The DUF2642 domain-containing protein from Laceyella putida posed a problem of mixed chemistry. Its site combined a charged, methionine-rich N-terminal segment, a helix with exposed nonpolar side chains, and a strand offering backbone hydrogen bonds, each calling for a different kind of partner. All structures and binding effects described here were computed, and none was measured.

Target sequence: MEKMREPMRFVGEEEVFLYHLREMKGRYVKVAMKCKSVKGILRDVFPDHILVVTRHREYHIRLKTICYVSPLAEHYYYHDSD

The starting design was an 89-residue minibinder: SLKEIFDELKKLPPGKWTFIDKKRGYKLDVVIIEKNGKKSYNIILYYYKKGIPEVVYFNIKATDELDFHYKIIKKMINGEYNDDDYEYY

Co-folded model of the target and the binder:
Amino acid sequence: MEKMREPMRFVGEEEVFLYHLREMKGRYVKVAMKCKSVKGILRDVFPDHILVVTRHREYHIRLKTICYVSPLAEHYYYHDSD
Amino acid sequence: SLKEIFDELKKLPPGKWTFIDKKRGYKLDVVIIEKNGKKSYNIILYYYKKGIPEVVYFNIKATDELDFHYKIIKKMINGEYNDDDYEYY
């Protein structure tokens, strides 16, 4: 186990998570909440919620209900430019 | 171990911390933020899921939520996390 420390660059607790979410805009993601999850395109990121779009619906998911977000590999397999 | 990392996270000061476990094949990038005496943790997990690299972003709002997320991350790293069919909203 290796432990390293770097200087902090972010202000406020949610700014770090929002920064990462904004980097994922347009990608296919899994958004996991406490007892359910949604898989869709992360269309937009707002200060208090995100917009996740599937073929059939738009989901407005409050940040405080999110357990984690993970990019899904489906688009990675075909989008890799090498 | 992952348990040792999570026990240490409860004690670490605010800042950006990186943990690498080469033997088990995972990395945690952790940002600890303290505001009004309360800590929150932004964790990026890098691990291999069935040989495929995966990235998972966690937003942990309180120190007492660390144990819940530890159990999830432990299952992910050990290949024991079942991706159940949840209702799609």
């Amino acid at each position: 186990m290796e432990k390293m420390r770097e200087p902090m660059r972010f202000v406020g607790e949610e700014e770090v998570f929002l920064y990462h979410l904004r980097e994922m805009k347009g990608r296919y993601v899994k958004v996991a909440m406490k007892c359910k999850s949604v898989k869709g395109i992360l269309r937009d990121v707002f200060p208090d919620h995100i917009l996740v779009v599937t073929r059939h619906r738009e989901y407005h998911i409050r940040l405080k209900t999110i357990c984690y977000v993970s990019p899904l590999a489906e688009h990675y397999y075909y989008h890799d430019s090498d | 171990s992952l348990k040792e990392i999570f026990d240490e996270l409860k004690k670490l000061p605010p800042g950006k911390w990186t943990f690498i476990d080469k033997k088990r094949g995972y990395k945690l990038d952790v940002v600890i933020i303290e505001k009004n005496g309360k800590k929150s943790y932004n964790i990026i997990l890098y691990y291999y899921k069935k040989g495929i690299p995966e990235v998972v972003y966690f937003n942990i709002k309180a120190t007492d939520e660390l144990d819940f997320h530890y159990k999830i991350i432990k299952k992910m790293i050990n290949g024991e996390y079942n991706d159940d069919d949840y209702e799609y909203y």

Its first strand lay along the target's N-terminal segment, its sheet covered target Val16, Phe17 and His20, and its fourth strand paired with target Val69. It served as the first running best. Edits below always refer to the binder.

## Candidate 1

The Val55→Asn/Met76→Leu mutant was predicted to bind about as well as the running best. Strand position 55 hydrogen-bonded to target Ser70 through its backbone, which either side chain allowed. The shorter Leu76 only grazed target Tyr68, but binder Ile72 came against that ring, perhaps compensating.

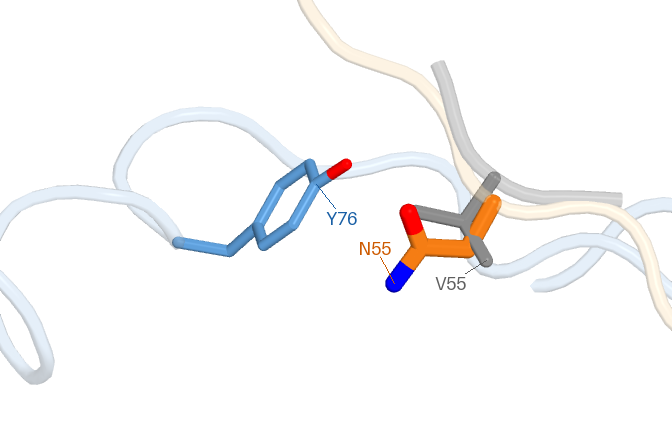
Val55→Asn beside target Tyr76, with the old side chain gray, the new one orange and target residues blue. Only one of the repeated predictions is pictured each time, with dashes for its possible hydrogen bonds; the description keeps to bonds found in a majority of the models.

## Candidate 2

When Pro14→Phe/Met76→Leu was applied, predicted binding persisted essentially unchanged. In its loop, Phe14 kept the backbone hydrogen bond to target Arg5 and added contact with target Met8, while Leu76 again scarcely reached target Tyr68. Gain and loss may have cancelled.

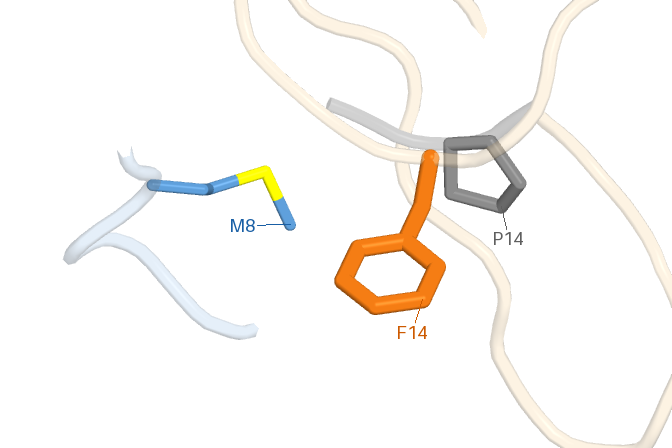
Pro14→Phe with target Met8.

## Candidate 3

Carrying Ile5→Phe/Ile33→Lys, the binder was probably weaker than the running best. Ile5, in the first helix, had touched target Met1, and Ile33, in the second strand, target Gly12 and Glu13. No reliable pose emerged to show whether added bulk or added charge was responsible.

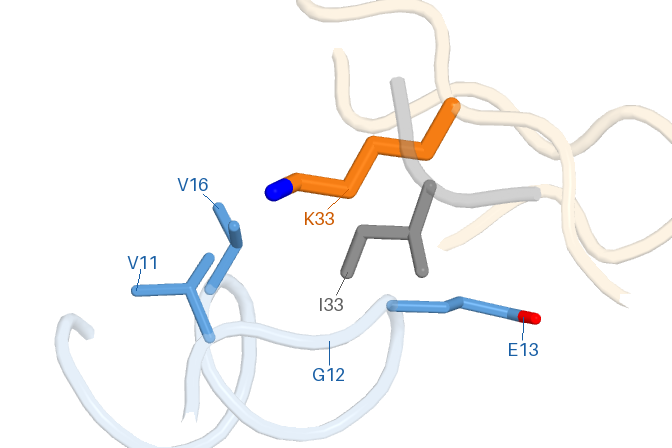
Ile33→Lys with target Val11, Gly12, Glu13 and Val16.

## Candidate 4

Phe58→Leu/Asp83→Glu came out behind the running best in the prediction. Phe58, in the fourth strand, had rested against target Tyr68, and Asp83, in the last helix, had formed salt bridges with target Lys30 and Lys39. Losing the ring or lengthening the acid could have mattered, but the pose was too uncertain to tell.

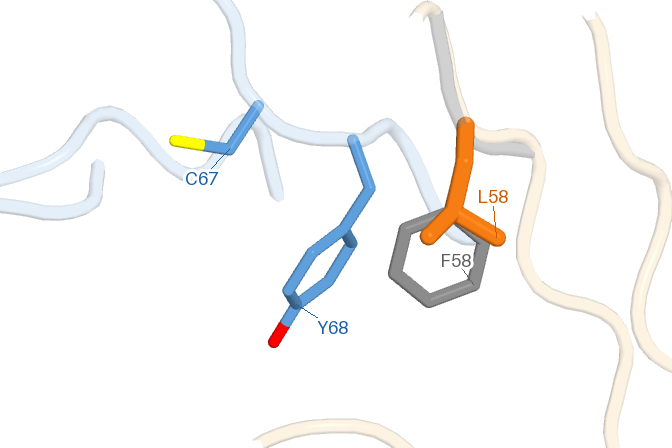
Phe58→Leu with target Cys67 and Tyr68.

## Candidate 5

For predicted binding, Ile33→Phe/Lys74→Glu was neutral. Phe33 extended its reach beyond target Gly12 and Glu13 to Met8, Phe10, Val11 and Val16, but binder Val31 lost Val16. Helix position 74 made no lasting contact either way. Wider coverage brought no evident gain.

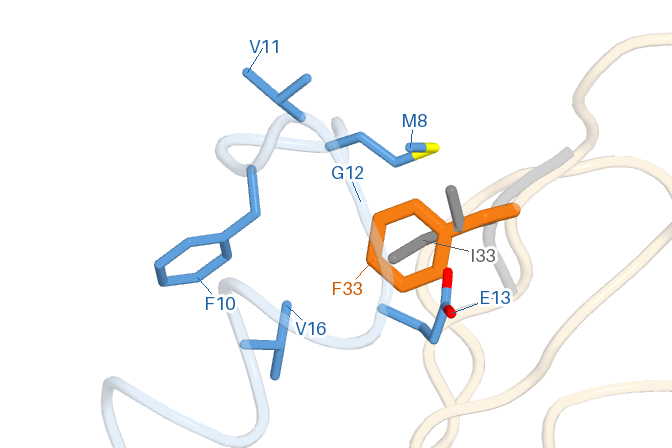
Ile33→Phe with target Met8, Phe10 to Glu13, and Val16.

## Candidate 6

The Lys16→Thr/Glu87→Lys mutant was predicted to bind far more avidly than the running best, and replaced it. Thr16, in the first strand, gave up a salt bridge to target Glu6 but kept the backbone pairing. Position 87, in the last helix, went from brushing target Lys36 and Ser37 to brushing Lys34.

Elsewhere, binder Ile33 reached target Val16, binder Asp83 hydrogen-bonded to target Ser37, and binder Tyr86 met target Cys67. Threonine favors strands and may have steadied the sheet, but neither edit was isolated, and their own contacts did not explain the gain.

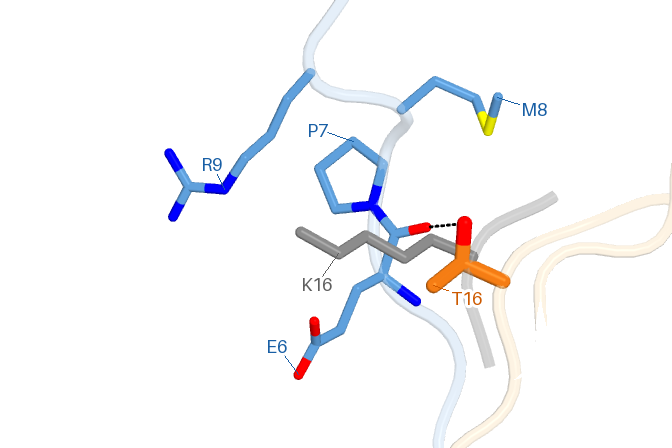
Lys16→Thr with target Glu6, Pro7, Met8 and Arg9.

## Candidate 7

When Ile33→Phe/Asn42→Gln was applied, modelled binding weakened. Asn42, in the third strand, had touched target Val16 and Phe17 and hydrogen-bonded to the Phe17 backbone. Gln42 kept the touch but lost the bond, plausibly because its extra methylene displaced the amide. Phe33 again spread over target Phe10, Gly12 and Glu13.

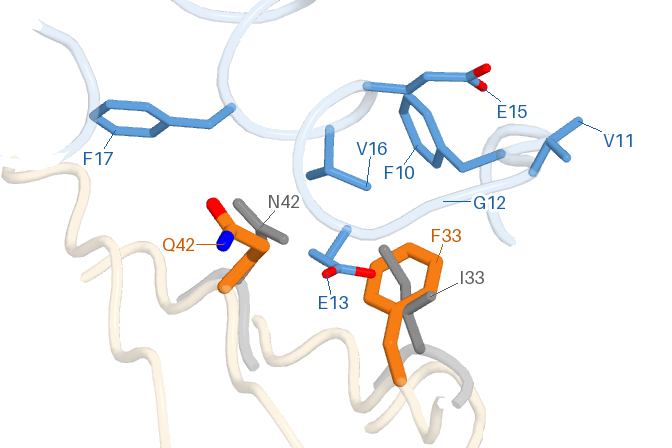
Ile33→Phe/Asn42→Gln with target Phe10, Glu13, Val16 and Phe17.

## Candidate 8

Carrying Lys11→Ile/Asn42→Gln, the binder was predicted to be much weaker than the running best. Gln42 lost target Phe17 altogether and retained only Val16. Helix position 11 had no persistent target contact, so any cost there was presumably indirect.

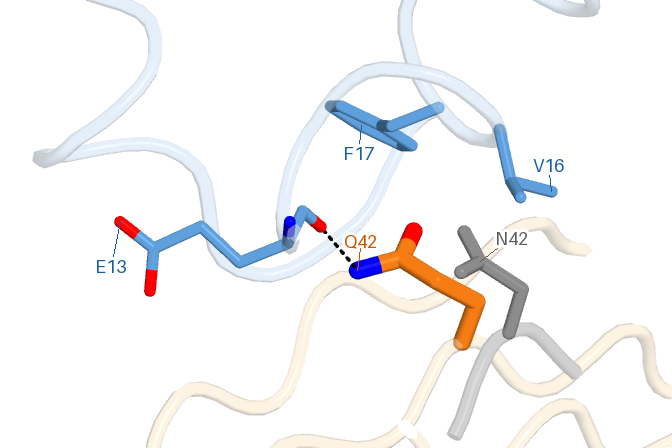
Asn42→Gln with target Glu13, Val16 and Phe17.

## Candidate 9

Ile20→Glu/Asn42→Gln fell behind the running best in the computation. Glu20, in the first strand, preserved backbone pairing with target Glu2 but brought like charges together. Gln42 again let go of target Phe17. Either change could have contributed.

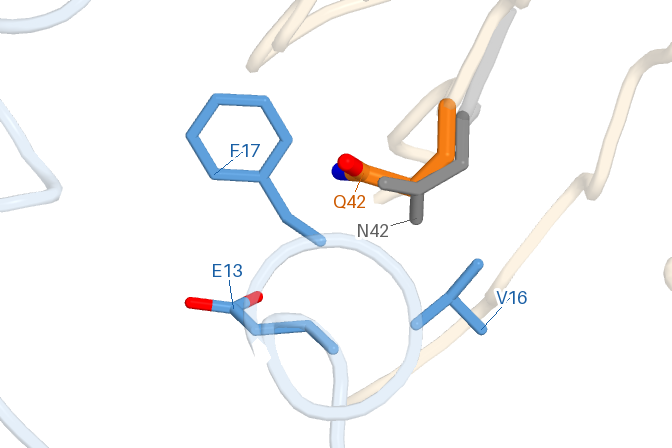
Asn42→Gln beside target Glu13, Val16 and Phe17.

## Candidate 10

For predicted binding, Gly15→Ala/Asn42→Gln was detrimental. Ala15 gave the first strand a new contact with target Arg5, while Gln42 once more lost target Phe17. The recurrence alongside different partner edits suggested that glutamine fitted this position poorly.

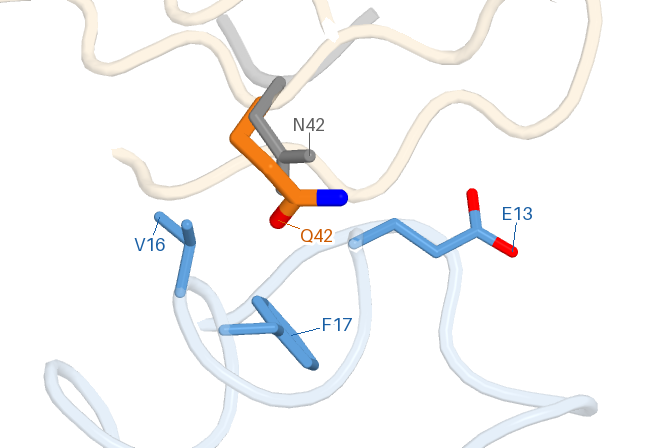
Asn42→Gln near target Glu13, Val16 and Phe17.

## Candidate 11

The Ile33→Phe/His69→Ser mutant was expected to bind far less avidly than the running best. Phe33 covered target Phe10 to Glu13 as well as Val16, while binder Val31 lost Val16 and binder Asp83 lost its bridge to target Lys30. Position 69 had no stable target contact, though serine might have weakened the helix carrying it.

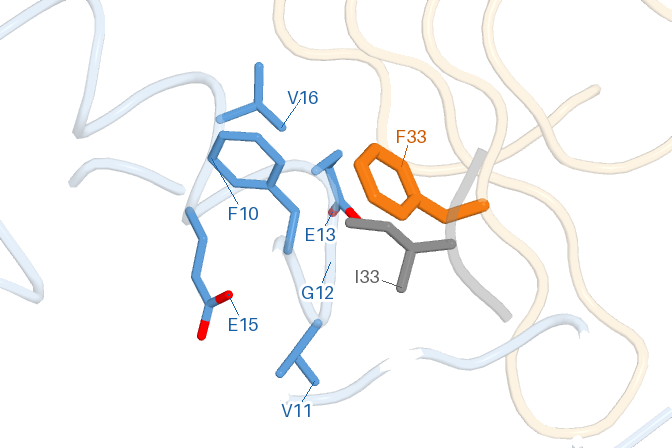
Ile33→Phe with target Phe10 to Glu13, Glu15 and Val16.

## Candidate 12

When Asn42→Gln/Asn59→Leu was applied, predicted binding weakened sharply. The asparagines, on the third and fourth strands, had both met target Phe17. Changing them together may have disrupted its seat, but no dependable pose was obtained.

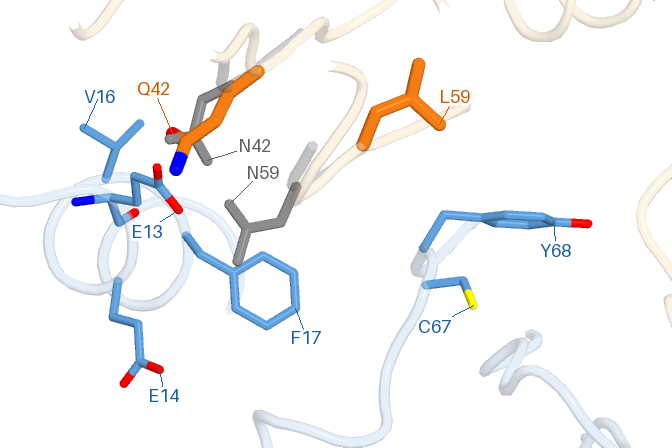
Asn42→Gln/Asn59→Leu with target Val16, Phe17, Cys67 and Tyr68.

## Candidate 13

Carrying Ile33→Phe/Asn59→Leu, the binder was probably weaker than the running best. Phe33 added target Gly12 and Glu13. Leu59 reached beyond target Phe17 to His20, Leu21 and Met24 and paired with the Val69 backbone. The pose shifted, however, separating binder Tyr57 from target His20 and binder Val56 from target Tyr68. Leucine apparently competed for surface that Tyr57 had occupied.

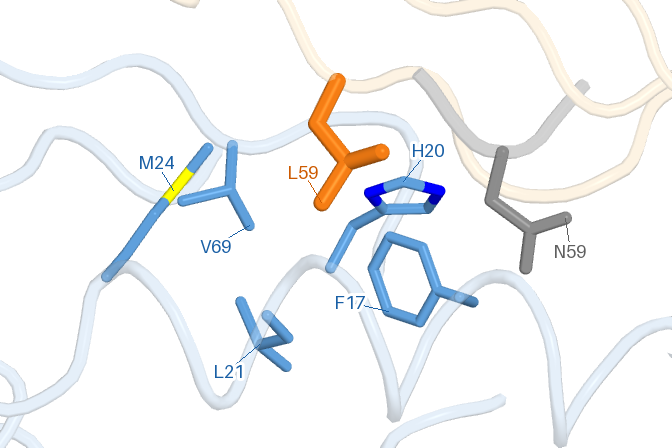
Asn59→Leu with target Phe17, His20, Leu21, Met24 and Val69, the old binder laid onto the new pose.

## Candidate 14

Lys50→Tyr/Tyr57→Ala came out far behind the running best in the prediction. Tyr57, in the fourth strand, had lain against target His20, Met24 and Pro71 while pairing with the Val69 backbone. Ala57 kept none of this. Since loop position 50 never engaged the target steadily, the missing ring was the likelier cause.

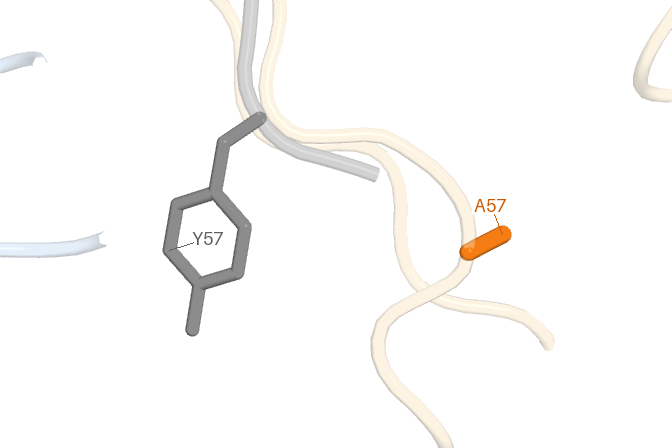
Tyr57→Ala, the old binder laid onto the new pose, with no target residue near enough to draw.

## Candidate 15

For predicted binding, Tyr57→Phe/Lys87→Trp was strongly detrimental. Phe57 preserved the tyrosine's contacts. Trp87 settled against target Ser37, and binder Asp83 lost its hydrogen bond to that residue. The indole may have intruded, but a role for the missing hydroxyl or the lost charge could not be excluded.

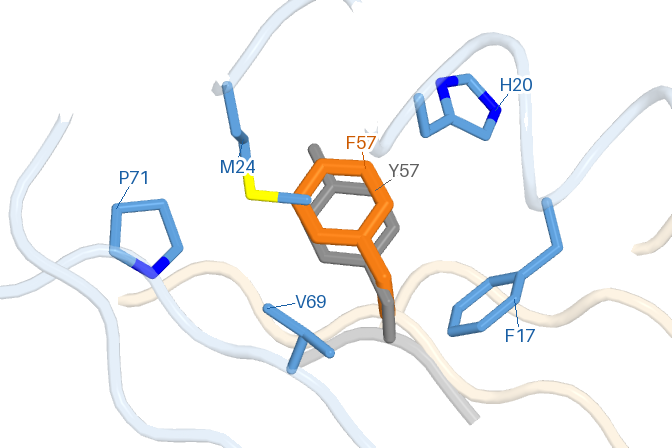
Tyr57→Phe with target Phe17, His20, Met24, Val69 and Pro71.

## Candidate 16

The Asn42→Gln/Tyr57→Arg mutant was predicted to bind much less avidly than the running best. No trustworthy pose resulted. A flexible cation seemed a poor substitute for a ring against target Met24 and Pro71, although Gln42 may have shared the cost.

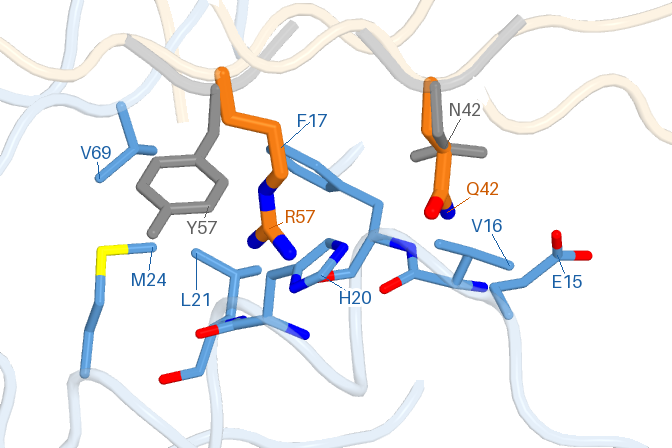
Asn42→Gln/Tyr57→Arg laid onto the earlier pose, with target Val16, Phe17, His20, Met24 and Val69.

## Candidate 17

When Ile20→Phe/Ile44→His was applied, modelled binding weakened greatly. Phe20 still paired with the backbone of target Glu2, and His44, in the third strand, still touched target His20, while binder Ile33 lost target Val16. These contacts hardly explained so large a drop, though burying a polar imidazole in place of isoleucine could have been costly.

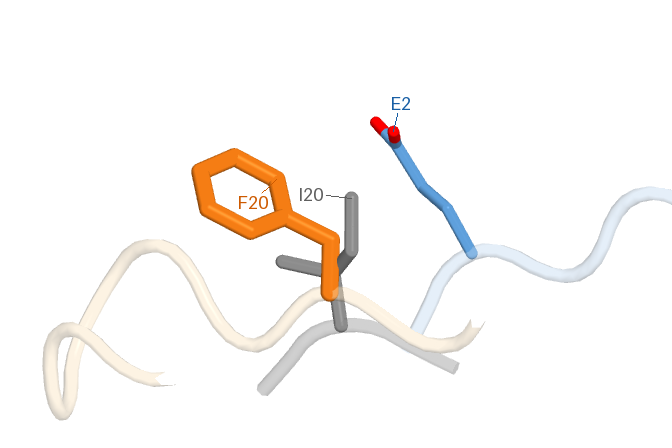
Ile20→Phe with target Glu2.

## Candidate 18

Carrying Ile20→Glu/Gly25→Lys, the binder was predicted to be stronger than the running best, and took its place. Glu20 no longer paired with target Glu2, and binder Thr16 and Thr18 released target Glu6 and Met4. Position 25, in the second strand, stayed out of steady contact.

These losses did not explain the gain, but suggested that pairing with the N-terminal segment was dispensable. Glu20 had also appeared in candidate 9, so its effect could not be separated from that of its partner edit.

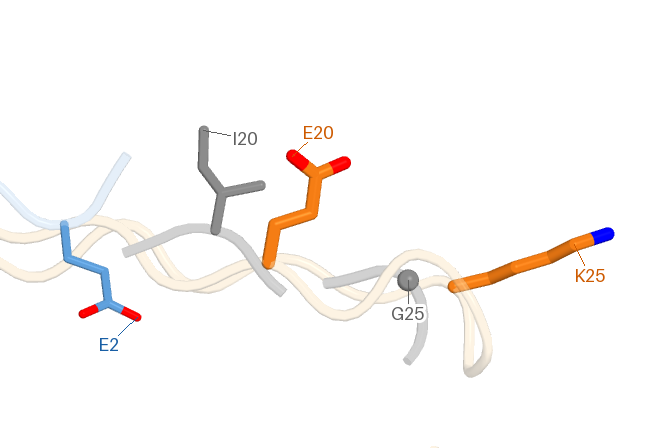
Ile20→Glu/Gly25→Lys with target Glu2.

## What the site favored

The best design overall was candidate 18, which carried Lys16→Thr/Ile20→Glu/Gly25→Lys/Glu87→Lys. It was predicted to bind far better than the start, through a confidently modelled interface.

Final sequence: SLKEIFDELKKLPPGTWTFEDKKRKYKLDVVIIEKNGKKSYNIILYYYKKGIPEVVYFNIKATDELDFHYKIIKKMINGEYNDDDYKYY

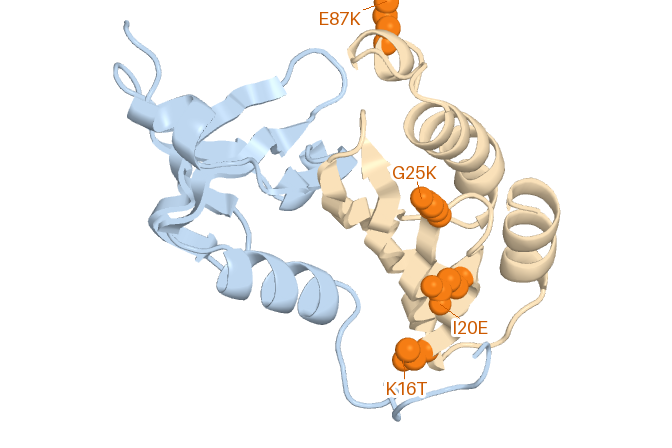
The final complex, with the target pale blue, the binder pale orange and side chains differing from the start as orange spheres.

The predictions favored a binder that gripped the target's helix and strand together. Binder Tyr57 joined the two, its ring against target His20, Met24 and Pro71 and its backbone paired with Val69, beside the backbone bond from binder Val55 to target Ser70. Along the helix, aliphatic binder Val31 and Ile33 covered target Val16, and binder Ile44 met target His20. Compact amides at binder positions 42 and 59 flanked target Phe17, although the Asn42 hydrogen bond was absent from the final model.

Target Tyr68 was surrounded by largely nonpolar and aromatic binder side chains: Val56, Phe58, Met76, Tyr81 and Tyr86, with Tyr81 adding a hydrogen bond. At the rim, binder Asp83 supplied a short acid for target Lys30 and Ser37, and binder Tyr89 met target Lys34 and Cys67.

With the caution that edits always came in pairs, the predictions favored keeping Tyr57 and avoiding Gln42, His44, Leu59 and Trp87. They showed no benefit from a larger ring at position 33, and no need to hold the target's extreme N-terminus.